Q: The target is a DUF4265 domain-containing protein from Actinomycetes: MSVRYLYTTLNSGRVIADTDTFLSEGKQQWPDCRTISVASADREVDVEILTPPDGASTIISHFRDGRLISVGGADFEEAADIAVWVRSLNPDPNLMLWFTTNSFDGHTVLTPGITAQEVIDQWVDHREHDPFVEYPEYLS

The starting binder is a nanobody: QLQLVESGGGLVQAGGSMRLSCAASGTISDDIVGWHRQAPGKQRELVAKIFRYVTSYDDSVKGRFTISRDNTKNTVYLQMNSLKVEDTAVYYCAAVNPGGGMKKYWGQGTQVTVSS

In silico complex, binder last:
């Protein structure tokens, strides 16, 4: 039932951030966060940051290959704020990133310097614009 | 260009199971890969899709169908259980690379016929 937000590279061979960068930048962004290391090499997630603002905790999970971050316990506005931070982790203008959900019901292309309001405003609803059906001119 | 070949279709009795395979001629690990179906006289509809570690299903097949992938074989599977007559259709595999201009590649399709 809960929505998980995903932040993923679209370029083979490029990463959002390695584990150490994710942790160091995350601790700078959320100084009061807690971190959890996932010890099992069988798990795709290797570390998580728990950001305990007032209210429910947000869990930001880093995938071992550096190409996917997921967020649980956040609403759309919170996930958009996190998207701005995620985009900042790799300033390469050729890095293509999507902000999406665990059901692929929409996406925003995360361009360098994107603002949280732009993340929200540029959301493409896949029920209206199915990427399997339409030419991607609305995505460029 | 990327080629997709479906296999595994055929005739099955209602309540039965069948597994479809979609073999790609190249790497699809970064693609959104979907199974679609088209029954006679109906529009082609998305049944299931997979991207990275996330899957999505049409409501009509949730709990009965499972999409999965094996990136070492460049192959995506559709496991179909508890088959119903209304699942009868031509099943198509499609792949779209979002970072490659969203160009879509289709397979030729494989017939699935569910008899009562």
């Amino acid at each position: 039932m809960s929505v998980r937000y995903l932040y993923t590279t679209l370029n083979s061979g490029r990463v959002i951030a390695d584990t150490d960068t994710f942790l160091s930048e995350g601790k700078q962004q959320w100084p009061d966060c807690r971190t959890i290391s996932v010890a099992s090499a069988d798990r795709e997630v290797d570390v998580e940051i728990l950001t305990p603002p007032d209210g429910a905790s947000t869990i930001i999970s880093h995938f071992r290959d550096g190409r996917l971050i997921s967020v649980g316990g956040a609403d759309f506005e919170e996930a958009a704020d996190i998207a701005v931070w995620v985009r900042s982790l790799n300033p390469d203008p050729n890095l293509m990133l999507w902000f999406t959900t665990n059901s692929f019901d929409g996406h925003t292309v995360l361009t360098p310097g994107i603002t949280a309001q732009e993340v929200i405003d540029q959301w493409v609803d896949h029920r209206e614009h199915d990427p399997f059906v339409e030419y991607p001119e609305y995505l460029s | 260009q990327l080629q997709l070949v479906e296999s595994g279709g055929g005739l099955v009795q209602a309540g039965g199971s069948m597994r479809l395979s979609c073999a790609a001629s190249g790497t699809i690990s970064d693609d959104i890969v979907g199974w679609h179906r088209q029954a006679p006289g109906k529009q082609r509809e998305l049944v299931a899709k997979i991207f990275r570690y996330v899957t999505s299903y049409d409501d009509s097949v949730k709990g009965r169908f499972t999409i999965s992938r094996d990136n070492t074989k460049n192959t995506v599977y559709l496991q179909m259980n508890s088959l119903k007559v209304e699942d009868t259709a031509v099943y198509y595999c499609a792949a779209v690379n979002p970072g490659g201009g969203m160009k879509k590649y289709w397979g030729q399709g494989t017939q699935v016929t569910v008899s009562s």

A: All structures and outcomes here are model predictions, not experimental results.

Q: Numbering each chain sequentially, binder Pro98 in CDR3 rests against target Leu10 and Trp98. Does mutating proline 98 to tyrosine impair binding?

A: Yes, predicted binding is impaired. The variant has no reliable pose, so its contacts cannot explain why.

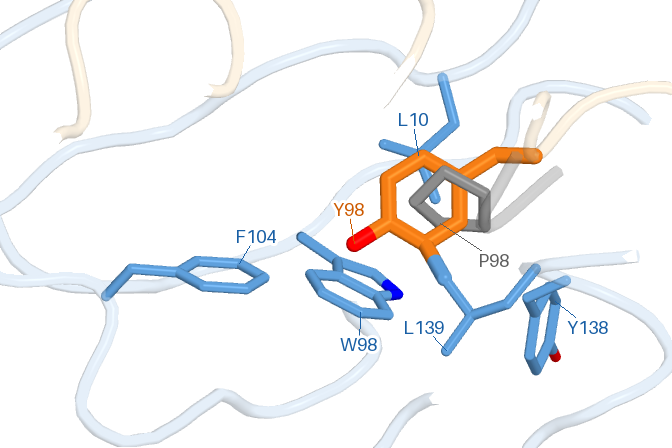
Proline 98 to tyrosine, with the old side chain gray, the new one orange, and target residues including Leu10 and Trp98 blue. These views use one predicted model apiece and draw its polar contacts as dashes; the description keeps to bonds found in a majority of the models.

Q: Binder Arg52 in CDR2 hydrogen-bonds to target Thr8 and lies against the like-charged target Arg67. Which direction does affinity move with arginine 52 to tryptophan?

A: Sharply downward, in the prediction. No dependable pose emerges; perhaps the bulky ring costs more than relieving charge repulsion gains.

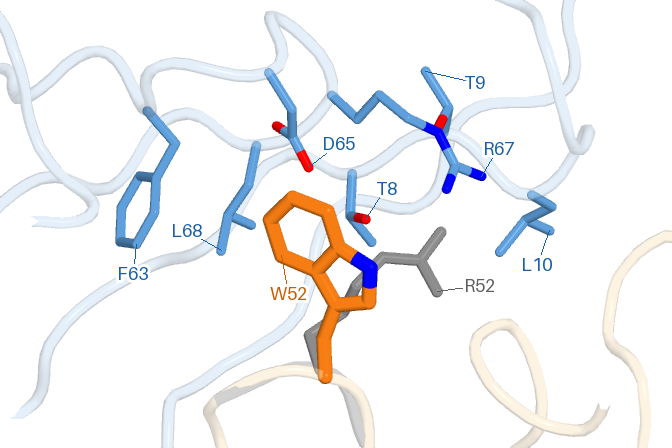
Arginine 52 to tryptophan, overlaid on the parent pose, with target Thr8, Asp65 and Arg67.

Q: Binder Gly34 in CDR1 grazes target Phe132. Suppose glycine 34 to serine were present. Would this become a poorer binder?

A: Yes, a poorer one is predicted. Its placement is uncertain, though there may be little room for a side chain here.

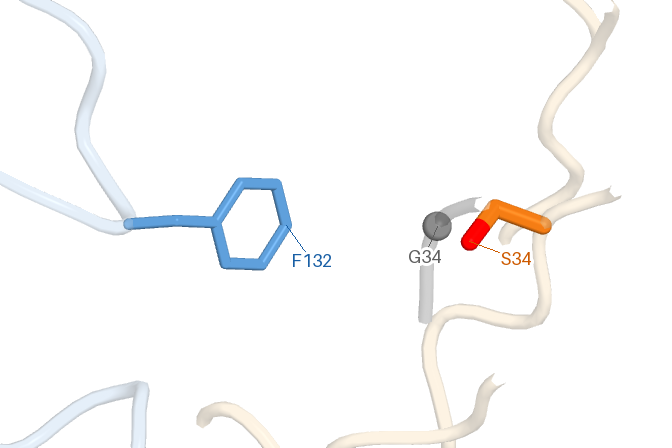
Glycine 34 to serine beside target Phe132.

Q: Back at the contact with target Leu10 and Trp98, tell me what proline 98 to valine does to affinity.

A: It lowers predicted affinity, again without a trustworthy pose. Since both replacements lose ground, proline's rigidity may help shape CDR3.

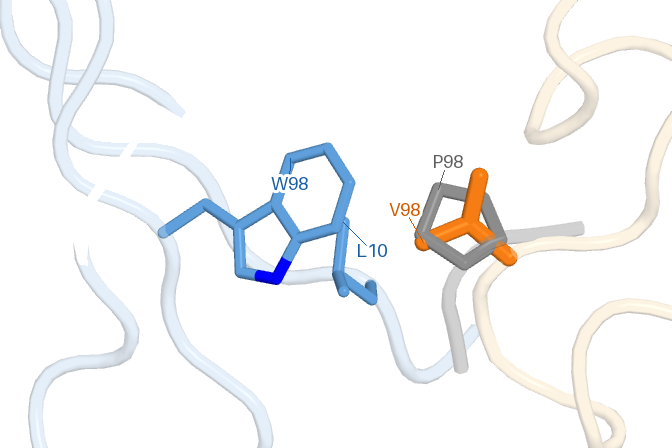
Proline 98 to valine beside target Leu10 and Trp98.

Q: Binder Lys104 in CDR3 touches target Phe132 and hydrogen-bonds to its backbone. What would you expect from lysine 104 to threonine?

A: Expect stronger binding, probably; this becomes the parent sequence. Threonine keeps both contacts. Binder His36 gains a hydrogen bond to target Asp130 and binder Lys49 meets target Pro131, while binder Ser56 loses its bond to the target Ser103 backbone. The shorter side chain may let the target's Phe132 loop settle closer.

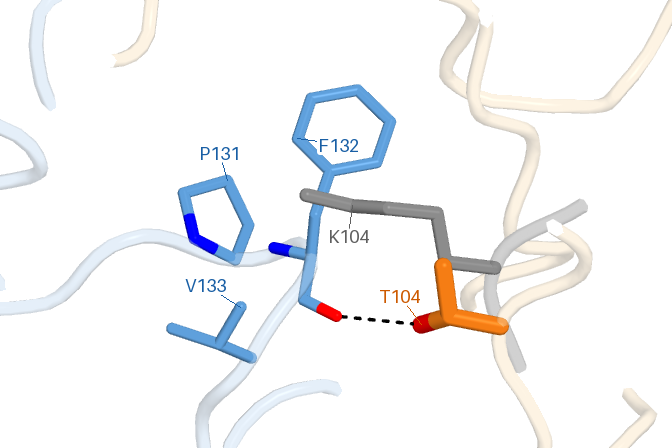
Lysine 104 to threonine with target Pro131, Phe132 and Val133.

Q: Binder Phe51 in CDR2 contacts target Thr8, Leu10, Trp98 and Phe104. Does phenylalanine 51 to leucine impair binding?

A: No, it greatly improves predicted binding and joins the parent sequence. Leucine keeps only target Leu10 and Phe104. Binder Leu46 reaches target Asp130, binder Arg52 trades its Thr8 bond and Arg67 packing on the target for Leu68, and binder Tyr53 loses a hydrogen bond to target Glu44. A smaller hydrophobic residue may seat CDR2 better.

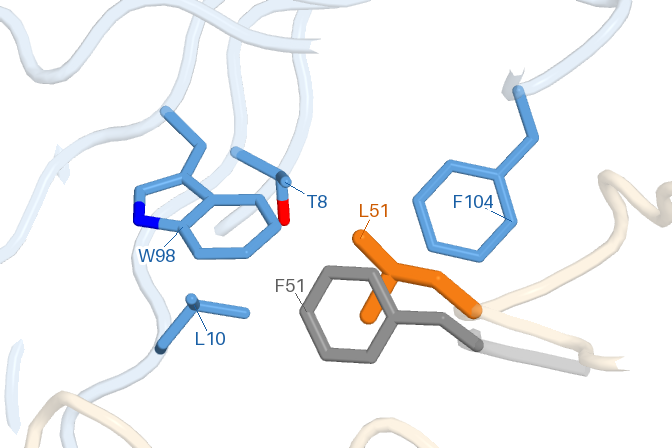
Phenylalanine 51 to leucine among target Thr8, Leu10, Trp98 and Phe104.

Q: Binder Ile50 in CDR2 only brushes target Phe104. Which way does affinity move with isoleucine 50 to phenylalanine?

A: Far downward, as modelled. The ring hardly engages that residue either. Binder Trp106 gains target Val133, but binder Pro98 loses target Trp98, suggesting that the added bulk distorts the binder's own shape.

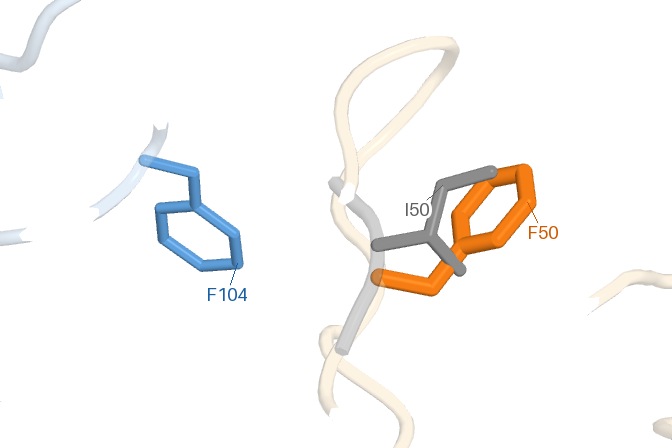
Isoleucine 50 to phenylalanine near target Phe104.

Q: Binder Lys49 in CDR2 lies against target Phe104, His126, Pro131 and Phe132, hydrogen-bonding to the Phe104 backbone and His126. With lysine 49 to histidine, would the binder be poorer?

A: Yes, far poorer by prediction. Histidine retains only the packing against target Phe104. Binder His36 and Leu46 lose target Asp130, and binder Leu51 loses target Phe104, although contacts form with target Glu44 and Leu139. Histidine probably lacks the reach for lysine's hydrogen bonds.

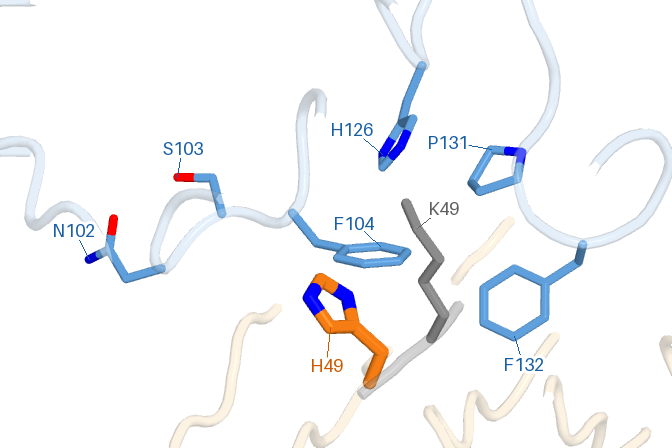
Lysine 49 to histidine with target Phe104, His126, Pro131 and Phe132.

Q: Binder Leu51 sits against target Leu10 and Phe104. Tell me what leucine 51 to glycine does to affinity.

A: It lowers computed affinity steeply, leaving no convincing pose. Although leucine improves on phenylalanine, this hydrophobic patch apparently still needs filling.

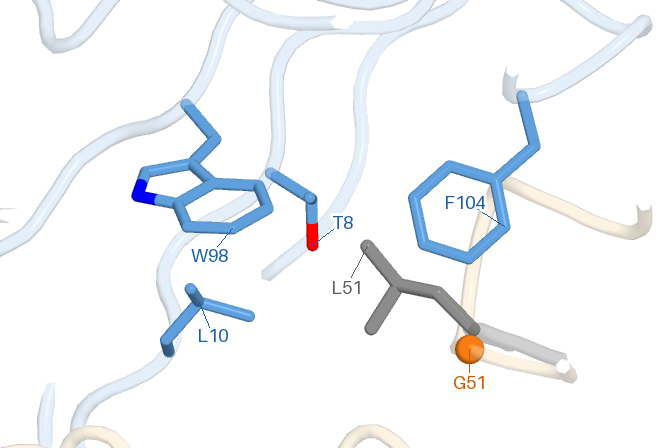
Leucine 51 to glycine, overlaid on the parent pose, with target Leu10 and Phe104.

Q: Binder Val54 in CDR2 touches target Leu6, Asn102 and Phe104. What would you expect from valine 54 to glutamine?

A: Expect weaker binding, likely. Glutamine touches the same residues, while binder Tyr53 shifts from target Leu68 to Glu44. A polar amide may suit this largely nonpolar spot poorly.

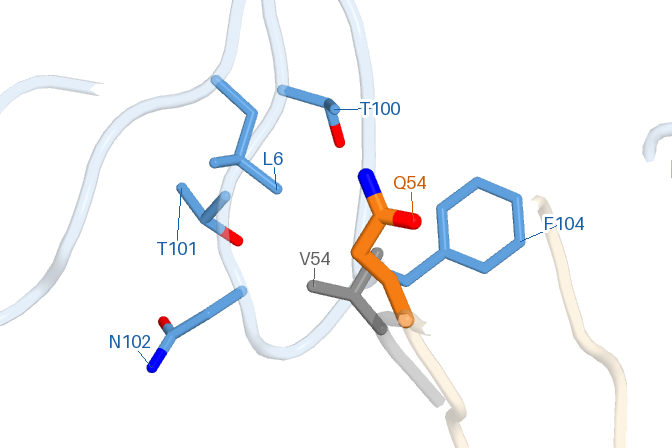
Valine 54 to glutamine with target Leu6, Asn102 and Phe104.

Q: Binder Asp30 in CDR1 hydrogen-bonds to target Ser12 and forms a salt bridge with target Arg67. Does aspartate 30 to methionine impair binding?

A: No; predicted binding is about the same, and the parent sequence stays. Methionine finds no lasting partner, but among other shifts, binder Asp31 takes over the salt bridge, which may compensate.

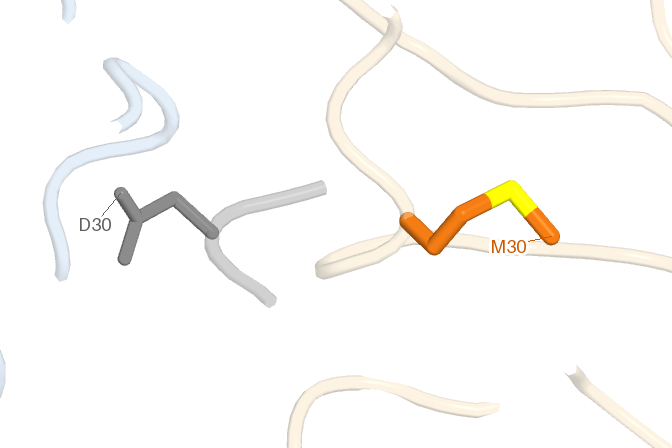
Aspartate 30 to methionine, with the parent overlaid on the new pose and no target residue close enough to draw.

Q: Binder Arg52, still near target Arg67, now forms salt bridges with target Glu44 and Asp65 and touches target Leu68. Which direction does affinity move with arginine 52 to proline?

A: Predicted affinity falls a long way, and the pose is unresolved. Like tryptophan, proline presumably cannot replace arginine's polar interactions, and it may also bend the loop.

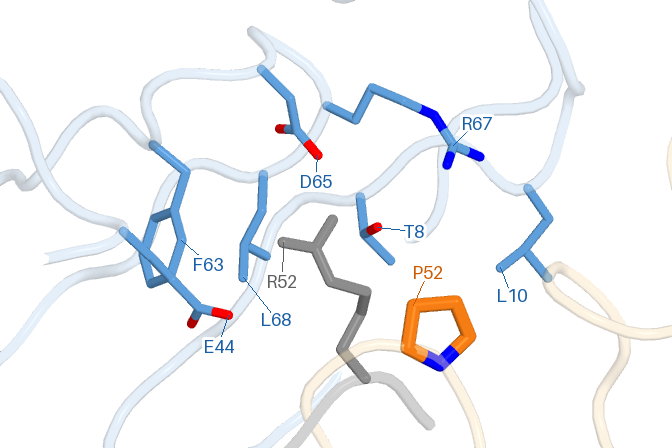
Arginine 52 to proline with target Glu44, Asp65, Arg67 and Leu68.

Q: Suppose lysine 49 to alanine replaced the side chain bonded to target Phe104 and His126. Would the binder be poorer?

A: Yes, a much poorer one is predicted. Alanine touches target Phe104 and Phe132 but makes neither hydrogen bond. Binder Leu46 also loses target Asp130, and binder Leu51 loses target Leu10. Together with histidine, this suggests that lysine's length and charged tip matter.

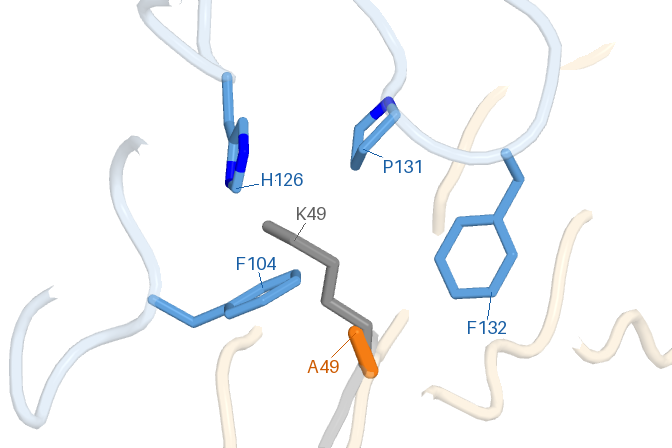
Lysine 49 to alanine with target Phe104, His126, Pro131 and Phe132.

Q: Returning to the contact with target Leu6, Asn102 and Phe104, tell me what valine 54 to isoleucine does to affinity.

A: It leaves modelled affinity essentially unchanged, so valine stays. Those contacts persist, and binder Asp30 adds packing against target Ser12. Unlike glutamine, isoleucine preserves the branched, nonpolar character this spot seems to prefer.

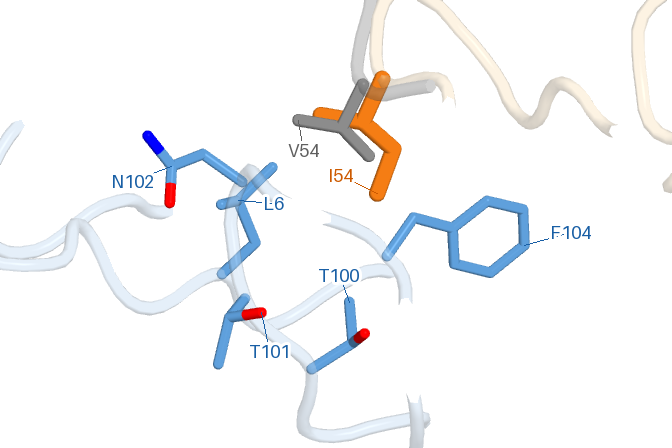
Valine 54 to isoleucine with target Leu6, Asn102 and Phe104.

Q: Binder Ser56 in CDR2 touches target Phe104 and hydrogen-bonds to its backbone. What would you expect from serine 56 to asparagine?

A: Expect stronger binding, probably, and the mutation is kept. Asparagine still touches target Phe104 but bonds to the backbone of target Ser103 instead. Its longer side chain may allow better hydrogen-bond geometry.

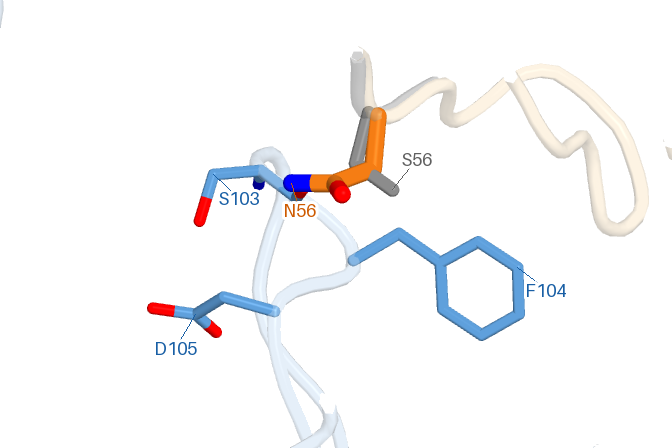
Serine 56 to asparagine with target Ser103, Phe104 and Asp105.

Q: Which design is best overall?

A: It combines lysine 104 to threonine, phenylalanine 51 to leucine and serine 56 to asparagine. It is predicted to bind far better than the start, with a confidently modelled interface: QLQLVESGGGLVQAGGSMRLSCAASGTISDDIVGWHRQAPGKQRELVAKILRYVTNYDDSVKGRFTISRDNTKNTVYLQMNSLKVEDTAVYYCAAVNPGGGMKTYWGQGTQVTVSS

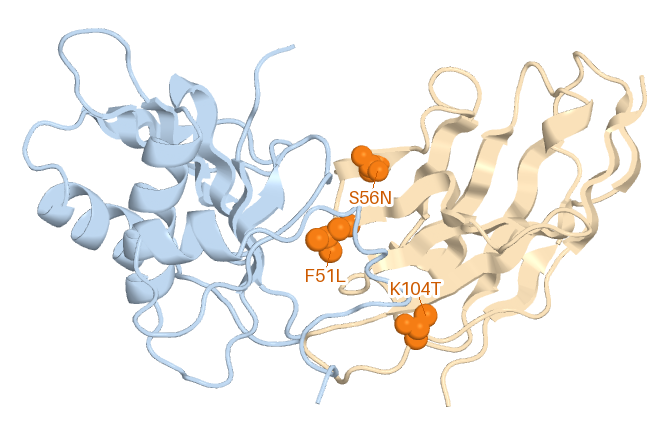
The final complex, with the target pale blue, the binder pale orange and the mutated side chains as orange spheres.

Q: What does this target want from a binder?

A: The predictions favor surrounding two target rings, Phe104 and Phe132, with close packing and hydrogen bonds to the nearby backbone. Binder Lys49 spans both and appears to need its long, charged side chain. Around target Phe104, the preferred binder residues are a medium-sized hydrophobic leucine at 51, valine or isoleucine at 54, and asparagine at 56. At target Phe132, binder Thr104 is favored over lysine. The binder also does best keeping Arg52 near target Asp65 and Pro98 against target Leu10 and Trp98, whereas its position 30 tolerates methionine.

They disfavor enlarging binder Gly34 or Ile50, shortening Lys49, removing the side chain at 51, putting a polar amide at 54, and the replacements tried at 52 and 98. Fit seems to matter more than touching additional target residues, as leucine 51 illustrates.